Biochemist: Which surface of the target, the uncharacterized Escherichia coli protein YafS, does this 72-residue minibinder cover?

The target sequence is: MKPARVPQTVVAPDCWGDLPWGKLYRKALERQLNPWFTKMYGFHLLKIGNLSAEINCEACAVSHQVNVSAQGMPVQVQADPLHLPFADKSVDVCLLAHTLPWCTDPHRLLREADRVLIDDGWLVISGFNPISFMGLRKLVPVLRKTSPYNSRMFTLMRQLDWLSLLNFEVLHASRFHVLPWNKHGGKLLNAHIPALGCLQLIVARKRTIPLTLNPMKQSKNKPRIRQAVGATRQCRKPQA

The starting binder is: MRVIVKFKNGEELVYEVEGPELPMDALRDLDRVGNFNLFYDPDDNLTIIPFPDADEEIIEKGRRVLEKYFKQ

Modelled complex:
Amino acid sequence: MKPARVPQTVVAPDCWGDLPWGKLYRKALERQLNPWFTKMYGFHLLKIGNLSAEINCEACAVSHQVNVSAQGMPVQVQADPLHLPFADKSVDVCLLAHTLPWCTDPHRLLREADRVLIDDGWLVISGFNPISFMGLRKLVPVLRKTSPYNSRMFTLMRQLDWLSLLNFEVLHASRFHVLPWNKHGGKLLNAHIPALGCLQLIVARKRTIPLTLNPMKQSKNKPRIRQAVGATRQCRKPQA
Amino acid sequence: MRVIVKFKNGEELVYEVEGPELPMDALRDLDRVGNFNLFYDPDDNLTIIPFPDADEEIIEKGRRVLEKYFKQ
Repeated sequence: MKPARVPQTVVAPDCWGDLPWGKLYRKALERQLNPWFTKMYGFHLLKIGNLSAEINCEACAVSHQVNVSAQGMPVQVQADPLHLPFADKSVDVCLLAHTLPWCTDPHRLLREADRVLIDDGWLVISGFNPISFMGLRKLVPVLRKTSPYNSRMFTLMRQLDWLSLLNFEVLHASRFHVLPWNKHGGKLLNAHIPALGCLQLIVARKRTIPLTLNPMKQSKNKPRIRQAVGATRQCRKPQA
Repeated sequence: MRVIVKFKNGEELVYEVEGPELPMDALRDLDRVGNFNLFYDPDDNLTIIPFPDADEEIIEKGRRVLEKYFKQ
């Protein structure tokens, strides 16, 4: 598998509206994300990139939602996503909605997301499927210089490999929205050939192996889990 | 790192803080008061600028949050 570390100068779009059929893609992503957002609890949700900032996350129970981007409006925090100005293990959820395709170093971006996420935090990644009606348009030389065809489209398997190296537990990985121009992406085609979907979604949890948390000998069922009653987990900030 | 708060009237407050990280609780409290722009530059400075439409009440509330989390 080729490394994704080759540098490219690529300008990310300011909003979904700058992309062909971008509003339909945003709505399709929101429909897929909403059921997952209802399962996420915590104090802080970090939305990294301009396209992430536009994703409607009102279904998420996390009330403090922060937009971070290198440029563009509106953002609350302007910073380099490869050098996030947040402490280790300080956020509960990271959203990378089509952030990696225009990133110069996607491995570094994922390591930064891993760094700022708490243990058992959520990582949500979306992107374009290179093997789709959308992705195949990159083969047209005139189109390759325009968004989104000027981006790097990573396969689902490549991104899963990256997450595996960071010890993320992948709970969901799918492709959907086969027909770009269609409001629902082509319901019949989505049912029969979802692998050609223009959009990819990954939902993962950060898994961190405790170094030394309790001197007692433990079975595979950790006592710490029994002590972490649901509502009180939102108040746990330090790790130790 | 230095935390620099730039106000519309040209006033600046400078705090020296250990570590390069934003306190997320401070950011949350600023967001509850009003919208503030935060700029993290290559020299590890954090610049905080109130939105242009912030009124004096919002600015004063933001100042009180900053004093709670950042000492001069």

Structural biologist: It covers a strand edge and the neighboring sheet face and loop. The binder's third strand pairs with target Gln76 and Gln78, its first helix lies against His44, His64 and several nonpolar side chains, and the preceding loop meets target Pro85, Phe86 and Ala87. All the structures and binding outcomes here come from computation, not experiment.

Biochemist: What does M24L+F36Y do to the binder?

Structural biologist: Predicted affinity is essentially unchanged, so the starting design remains the current lead. In the first helix, Leu24 keeps methionine's contacts with target His44, Phe86 and Ser90 but misses Val91. Either ring at binder position 36 only grazes target Gln76.

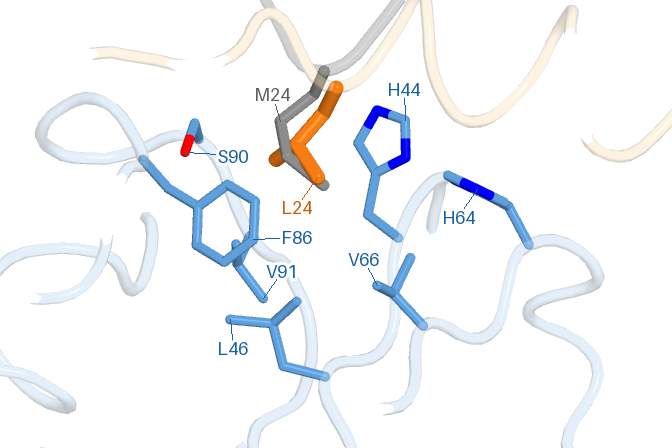
M24L near target His44, Phe86, Ser90 and Val91, with the old side chain gray, the new one orange and target residues blue. Each close-up shows one of several predicted models, with close polar atoms joined by dashes; the text counts only contacts that most of the models share.

Biochemist: And E21Y, in the loop before that helix?

Structural biologist: Predicted affinity rises, making this the current lead. Glu21 rests against target Phe86 and Ala87; tyrosine keeps both, adds Pro85 and Arg115, and hydrogen-bonds to the arginine. A ring with a polar tip seems to suit this nonpolar patch bordered by a charge.

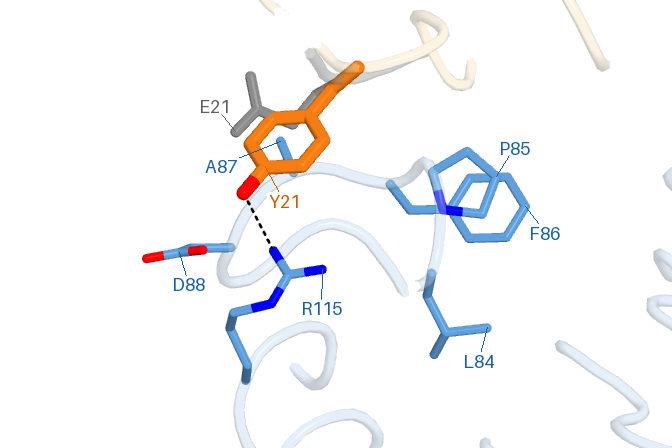
E21Y beside target Pro85, Phe86, Ala87 and Arg115.

Biochemist: How about F39Y+D55S?

Structural biologist: The calculation favors the pair, and both carry forward. Tyr39, on the pairing strand, lies against target Gln78 as phenylalanine does, while loop position 55 has no lasting target contact either way. Binder Leu22 gains contact with target Phe86, and binder Leu38 with Val77, but this variant cannot separate the mutations.

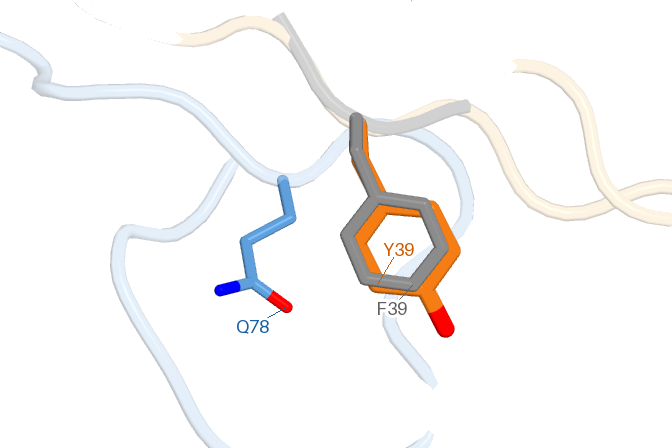
F39Y beside target Gln78, with the old binder overlaid on the new pose.

Biochemist: What happens with V17L, in the second strand?

Structural biologist: It ranks higher and becomes the current lead. Neither side chain steadily touches the target, though the pose shifts and binder Leu22 leaves target Phe86. Altered packing within the binder is possible, but the contacts don't explain the gain.

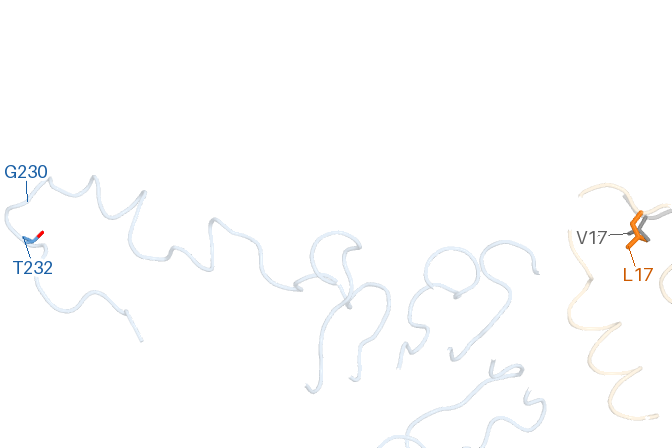
V17L with target Gly230 and Thr232.

Biochemist: And Y21N+M24T?

Structural biologist: Predicted affinity falls sharply. The binder can no longer be placed reliably, so there are no new contacts to read. Both original side chains lie against target Phe86, and small polar replacements probably cover that area poorly. Either could be responsible.

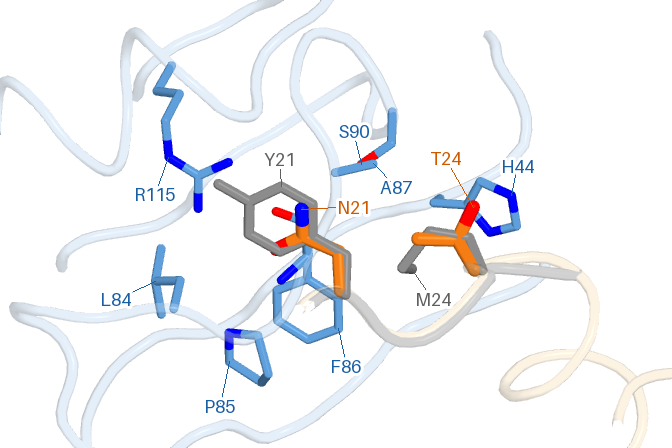
Y21N+M24T with target His44, Pro85, Phe86 and Arg115.

Biochemist: What about P42L, in the loop after the pairing strand?

Structural biologist: That is disfavored. Leucine reaches target His83, where proline has no stable contact, but binder Leu38 loses target Val77. Proline's rigidity may help hold the strand in position.

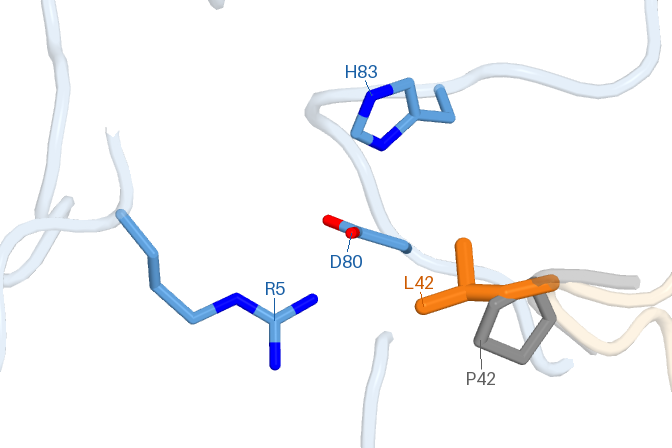
P42L near target Arg5, Asp80 and His83.

Biochemist: How does M24S fare?

Structural biologist: It is predicted to be severely damaging, and no dependable bound arrangement emerges. Methionine spans target His44, Phe86, Ser90 and Val91. Since the leucine-containing variant is tolerated, I infer that this pocket needs nonpolar bulk, which serine lacks.

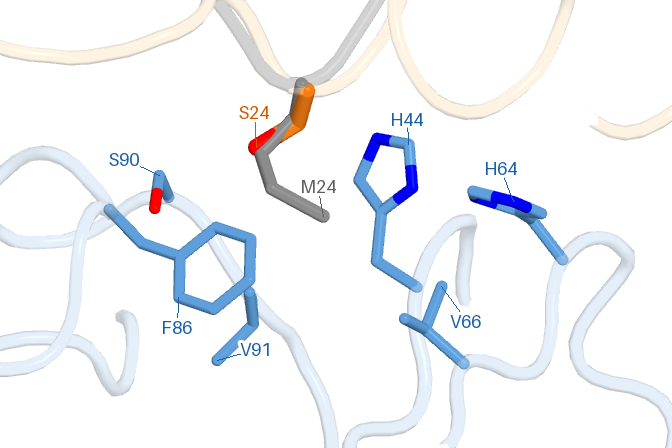
M24S among target His44, Phe86, Ser90 and Val91.

Biochemist: And F36H, in the third strand?

Structural biologist: It ranks below the current lead. Both rings merely brush target Gln76, so local contacts offer little explanation. Elsewhere, binder Arg28 loses its contact with target His44.

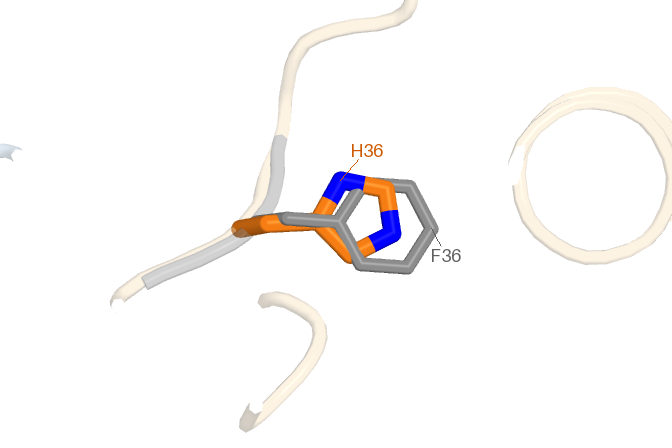
F36H, with no target residue close enough to draw.

Biochemist: What does D31H do in the first helix?

Structural biologist: The predicted effect is negative. Asp31 hydrogen-bonds to target His64 and Gln76; histidine still touches His64 but bonds only to Gln76. The compact carboxylate may bridge them better. Binder Tyr21 also loses its hydrogen bond to target Arg115.

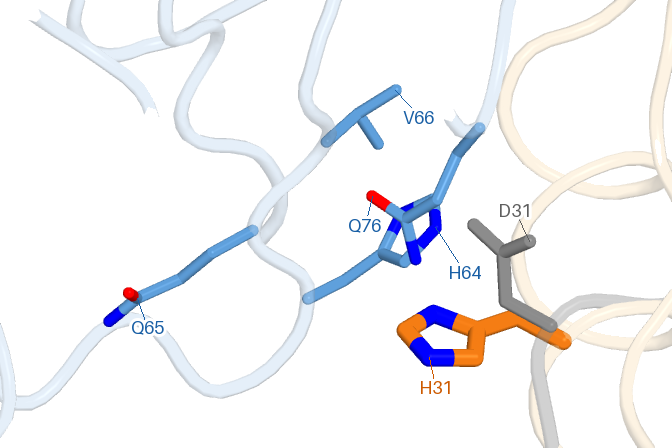
D31H beside target His64, Val66 and Gln76.

Biochemist: Suppose Y21E restores the original glutamate?

Structural biologist: The calculation strongly disfavors it. Glutamate retains target Phe86 and Ala87 and finds a hydrogen bond to Gln227, but gives up Pro85 and Arg115. Despite its opposite charge, it does not pair with that arginine, suggesting that the ring's fit matters more here.

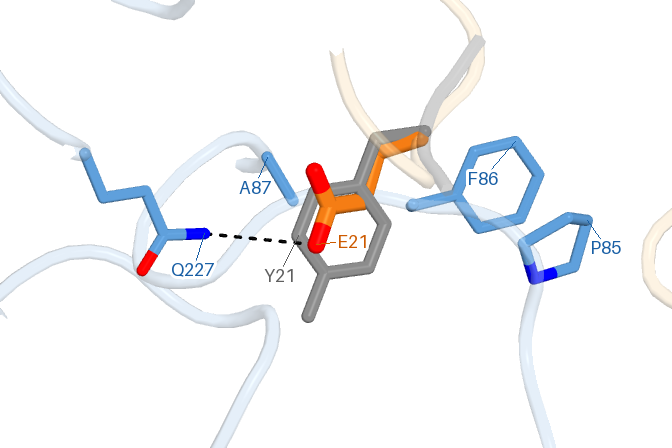
Y21E near target Pro85, Phe86, Ala87 and Gln227, with the old binder overlaid on the new pose.

Biochemist: What comes of N35P+Y39F?

Structural biologist: Predicted affinity falls. Loop position 35 makes no persistent target contact as either residue, and Phe39 still meets target Gln78. In the helix, binder Arg28 and Asp31 lose packing against target His44 and His64, respectively. The cause could be proline's backbone restriction, the missing hydroxyl, or both.

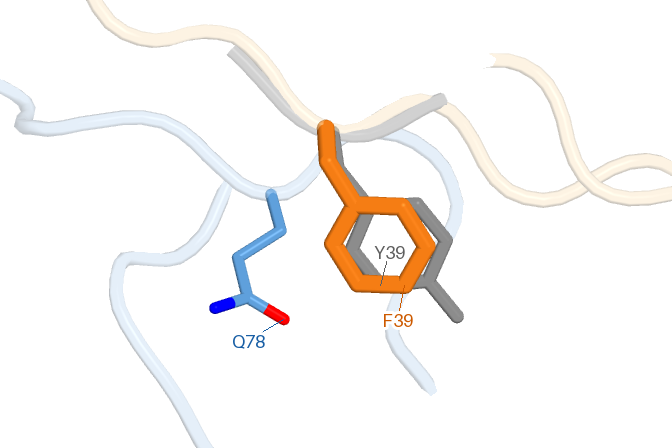
Y39F beside target Gln78.

Biochemist: And Y21W+L22V+Y40M?

Structural biologist: That variant ranks far lower. Trp21 covers target Pro85 through Ala87 but loses Arg115. Val22 keeps the backbone bond to target Pro85 and adds one to Ala87, while Met40 preserves tyrosine's contacts with target Gln78, Ala79 and Pro85. Binder Asp31 loses its bond to target Gln76. The lost polar links may matter, but no single mutation can be blamed.

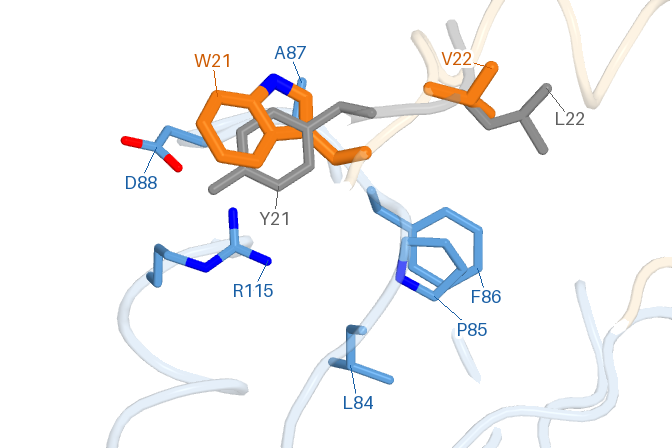
Y21W+L22V beside target Pro85, Phe86, Ala87 and Arg115.

Biochemist: How about L38I, on the pairing strand?

Structural biologist: It is predicted to be tolerated, without a clear gain, so Leu38 stays. Both residues touch target Val77 and form backbone hydrogen bonds with Gln76 and Gln78. Those bonds need no particular side chain, which may explain the tolerance.

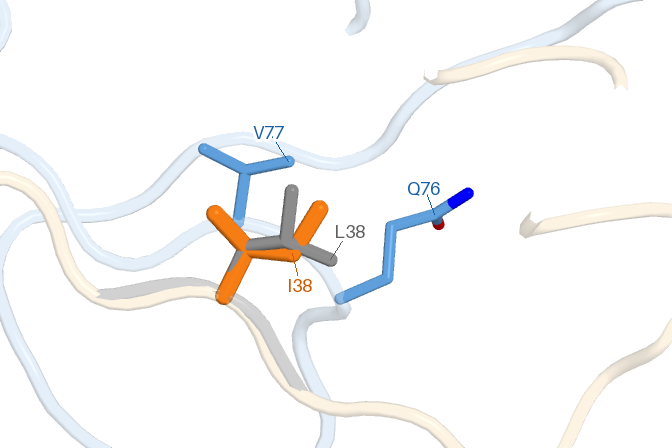
L38I beside target Gln76 and Val77, with the old binder overlaid on the new pose.

Biochemist: What about Y21E+R28T?

Structural biologist: The predicted effect is strongly negative, leaving the binder's placement uncertain. In the current lead, Arg28 lies against target His44 and His64, which threonine may be too short to span. However, Y21E alone is already very costly, so threonine's share is unknown.

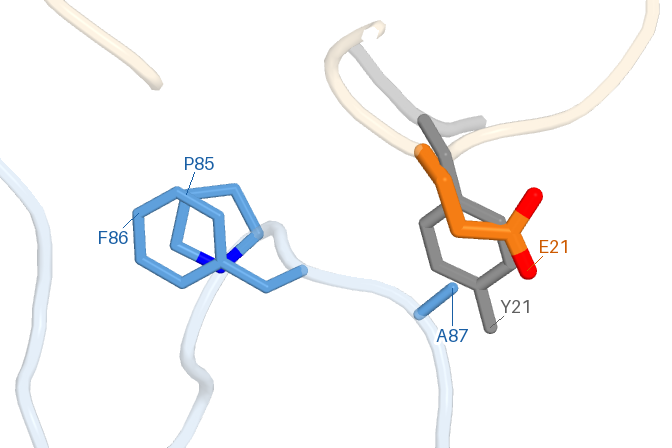
Y21E near target Pro85, Phe86 and Ala87, with the old binder overlaid on the new pose.

Biochemist: And F7Y+N9S+L66M?

Structural biologist: Together they are predicted to be advantageous, and all join the current lead. They sit in the first strand, a loop and the second helix, respectively, without sustained target contact before or after. The interface contacts don't account for the improvement.

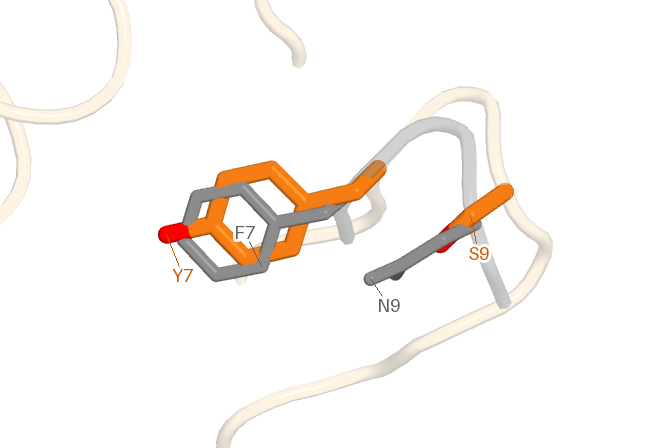
F7Y+N9S, with no target residue close enough to draw.

Biochemist: What does the reversal S55D do?

Structural biologist: The ranking hardly moves, so Ser55 stays. Neither residue engages the target steadily, although binder Met24 loses contact with target Ser90. This suggests that Tyr39 supplies the earlier gain from F39Y+D55S.

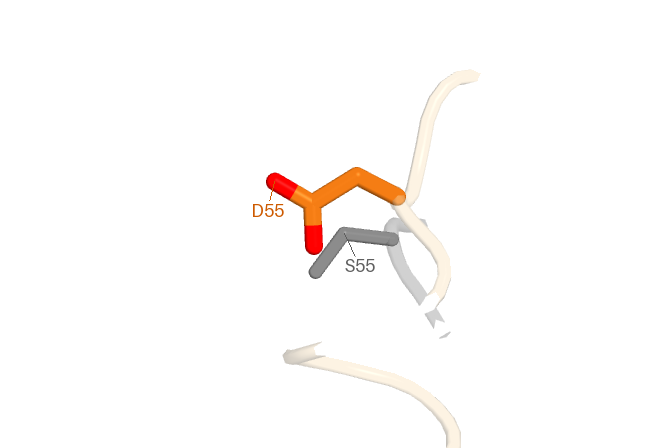
S55D, with no target residue near enough to show.

Biochemist: Which design is best overall?

Structural biologist: The one carrying F7Y+N9S+V17L+E21Y+F39Y+D55S+L66M. It ranks far above the start, and its interface is predicted with confidence.

Its sequence is: MRVIVKYKSGEELVYELEGPYLPMDALRDLDRVGNFNLYYDPDDNLTIIPFPDASEEIIEKGRRVMEKYFKQ

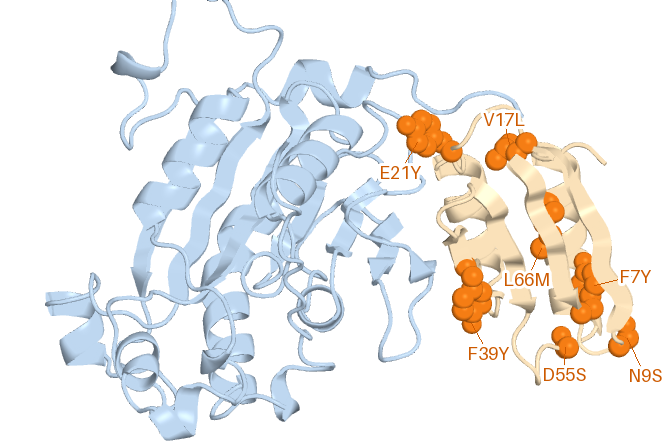
The whole final complex, with the target pale blue, the binder pale orange and side chains that differ from the start as orange spheres.

Biochemist: So what does this target want from a binder?

Structural biologist: The predictions favor tyrosine at binder position 21, covering target Pro85 through Ala87 and bonding to Arg115, and a sizable nonpolar residue at 24, methionine or probably leucine, against target Phe86. Aspartate is preferred to histidine at 31, bridging target His64 and Gln76. Binder Leu27 and Arg28 complete that helix face, though neither is varied alone.

The favored designs also keep backbone bonds from binder Leu22 to target Pro85, and from positions 38 and 40 to the target's strand edge. Leucine or isoleucine suits 38, and tyrosine appears preferable at 39. Away from the main contacts, the predictions favor binder Leu17, Phe36 and Pro42. They argue against glutamate at 21, a small polar residue at 24, and assuming that an added contact means a better design.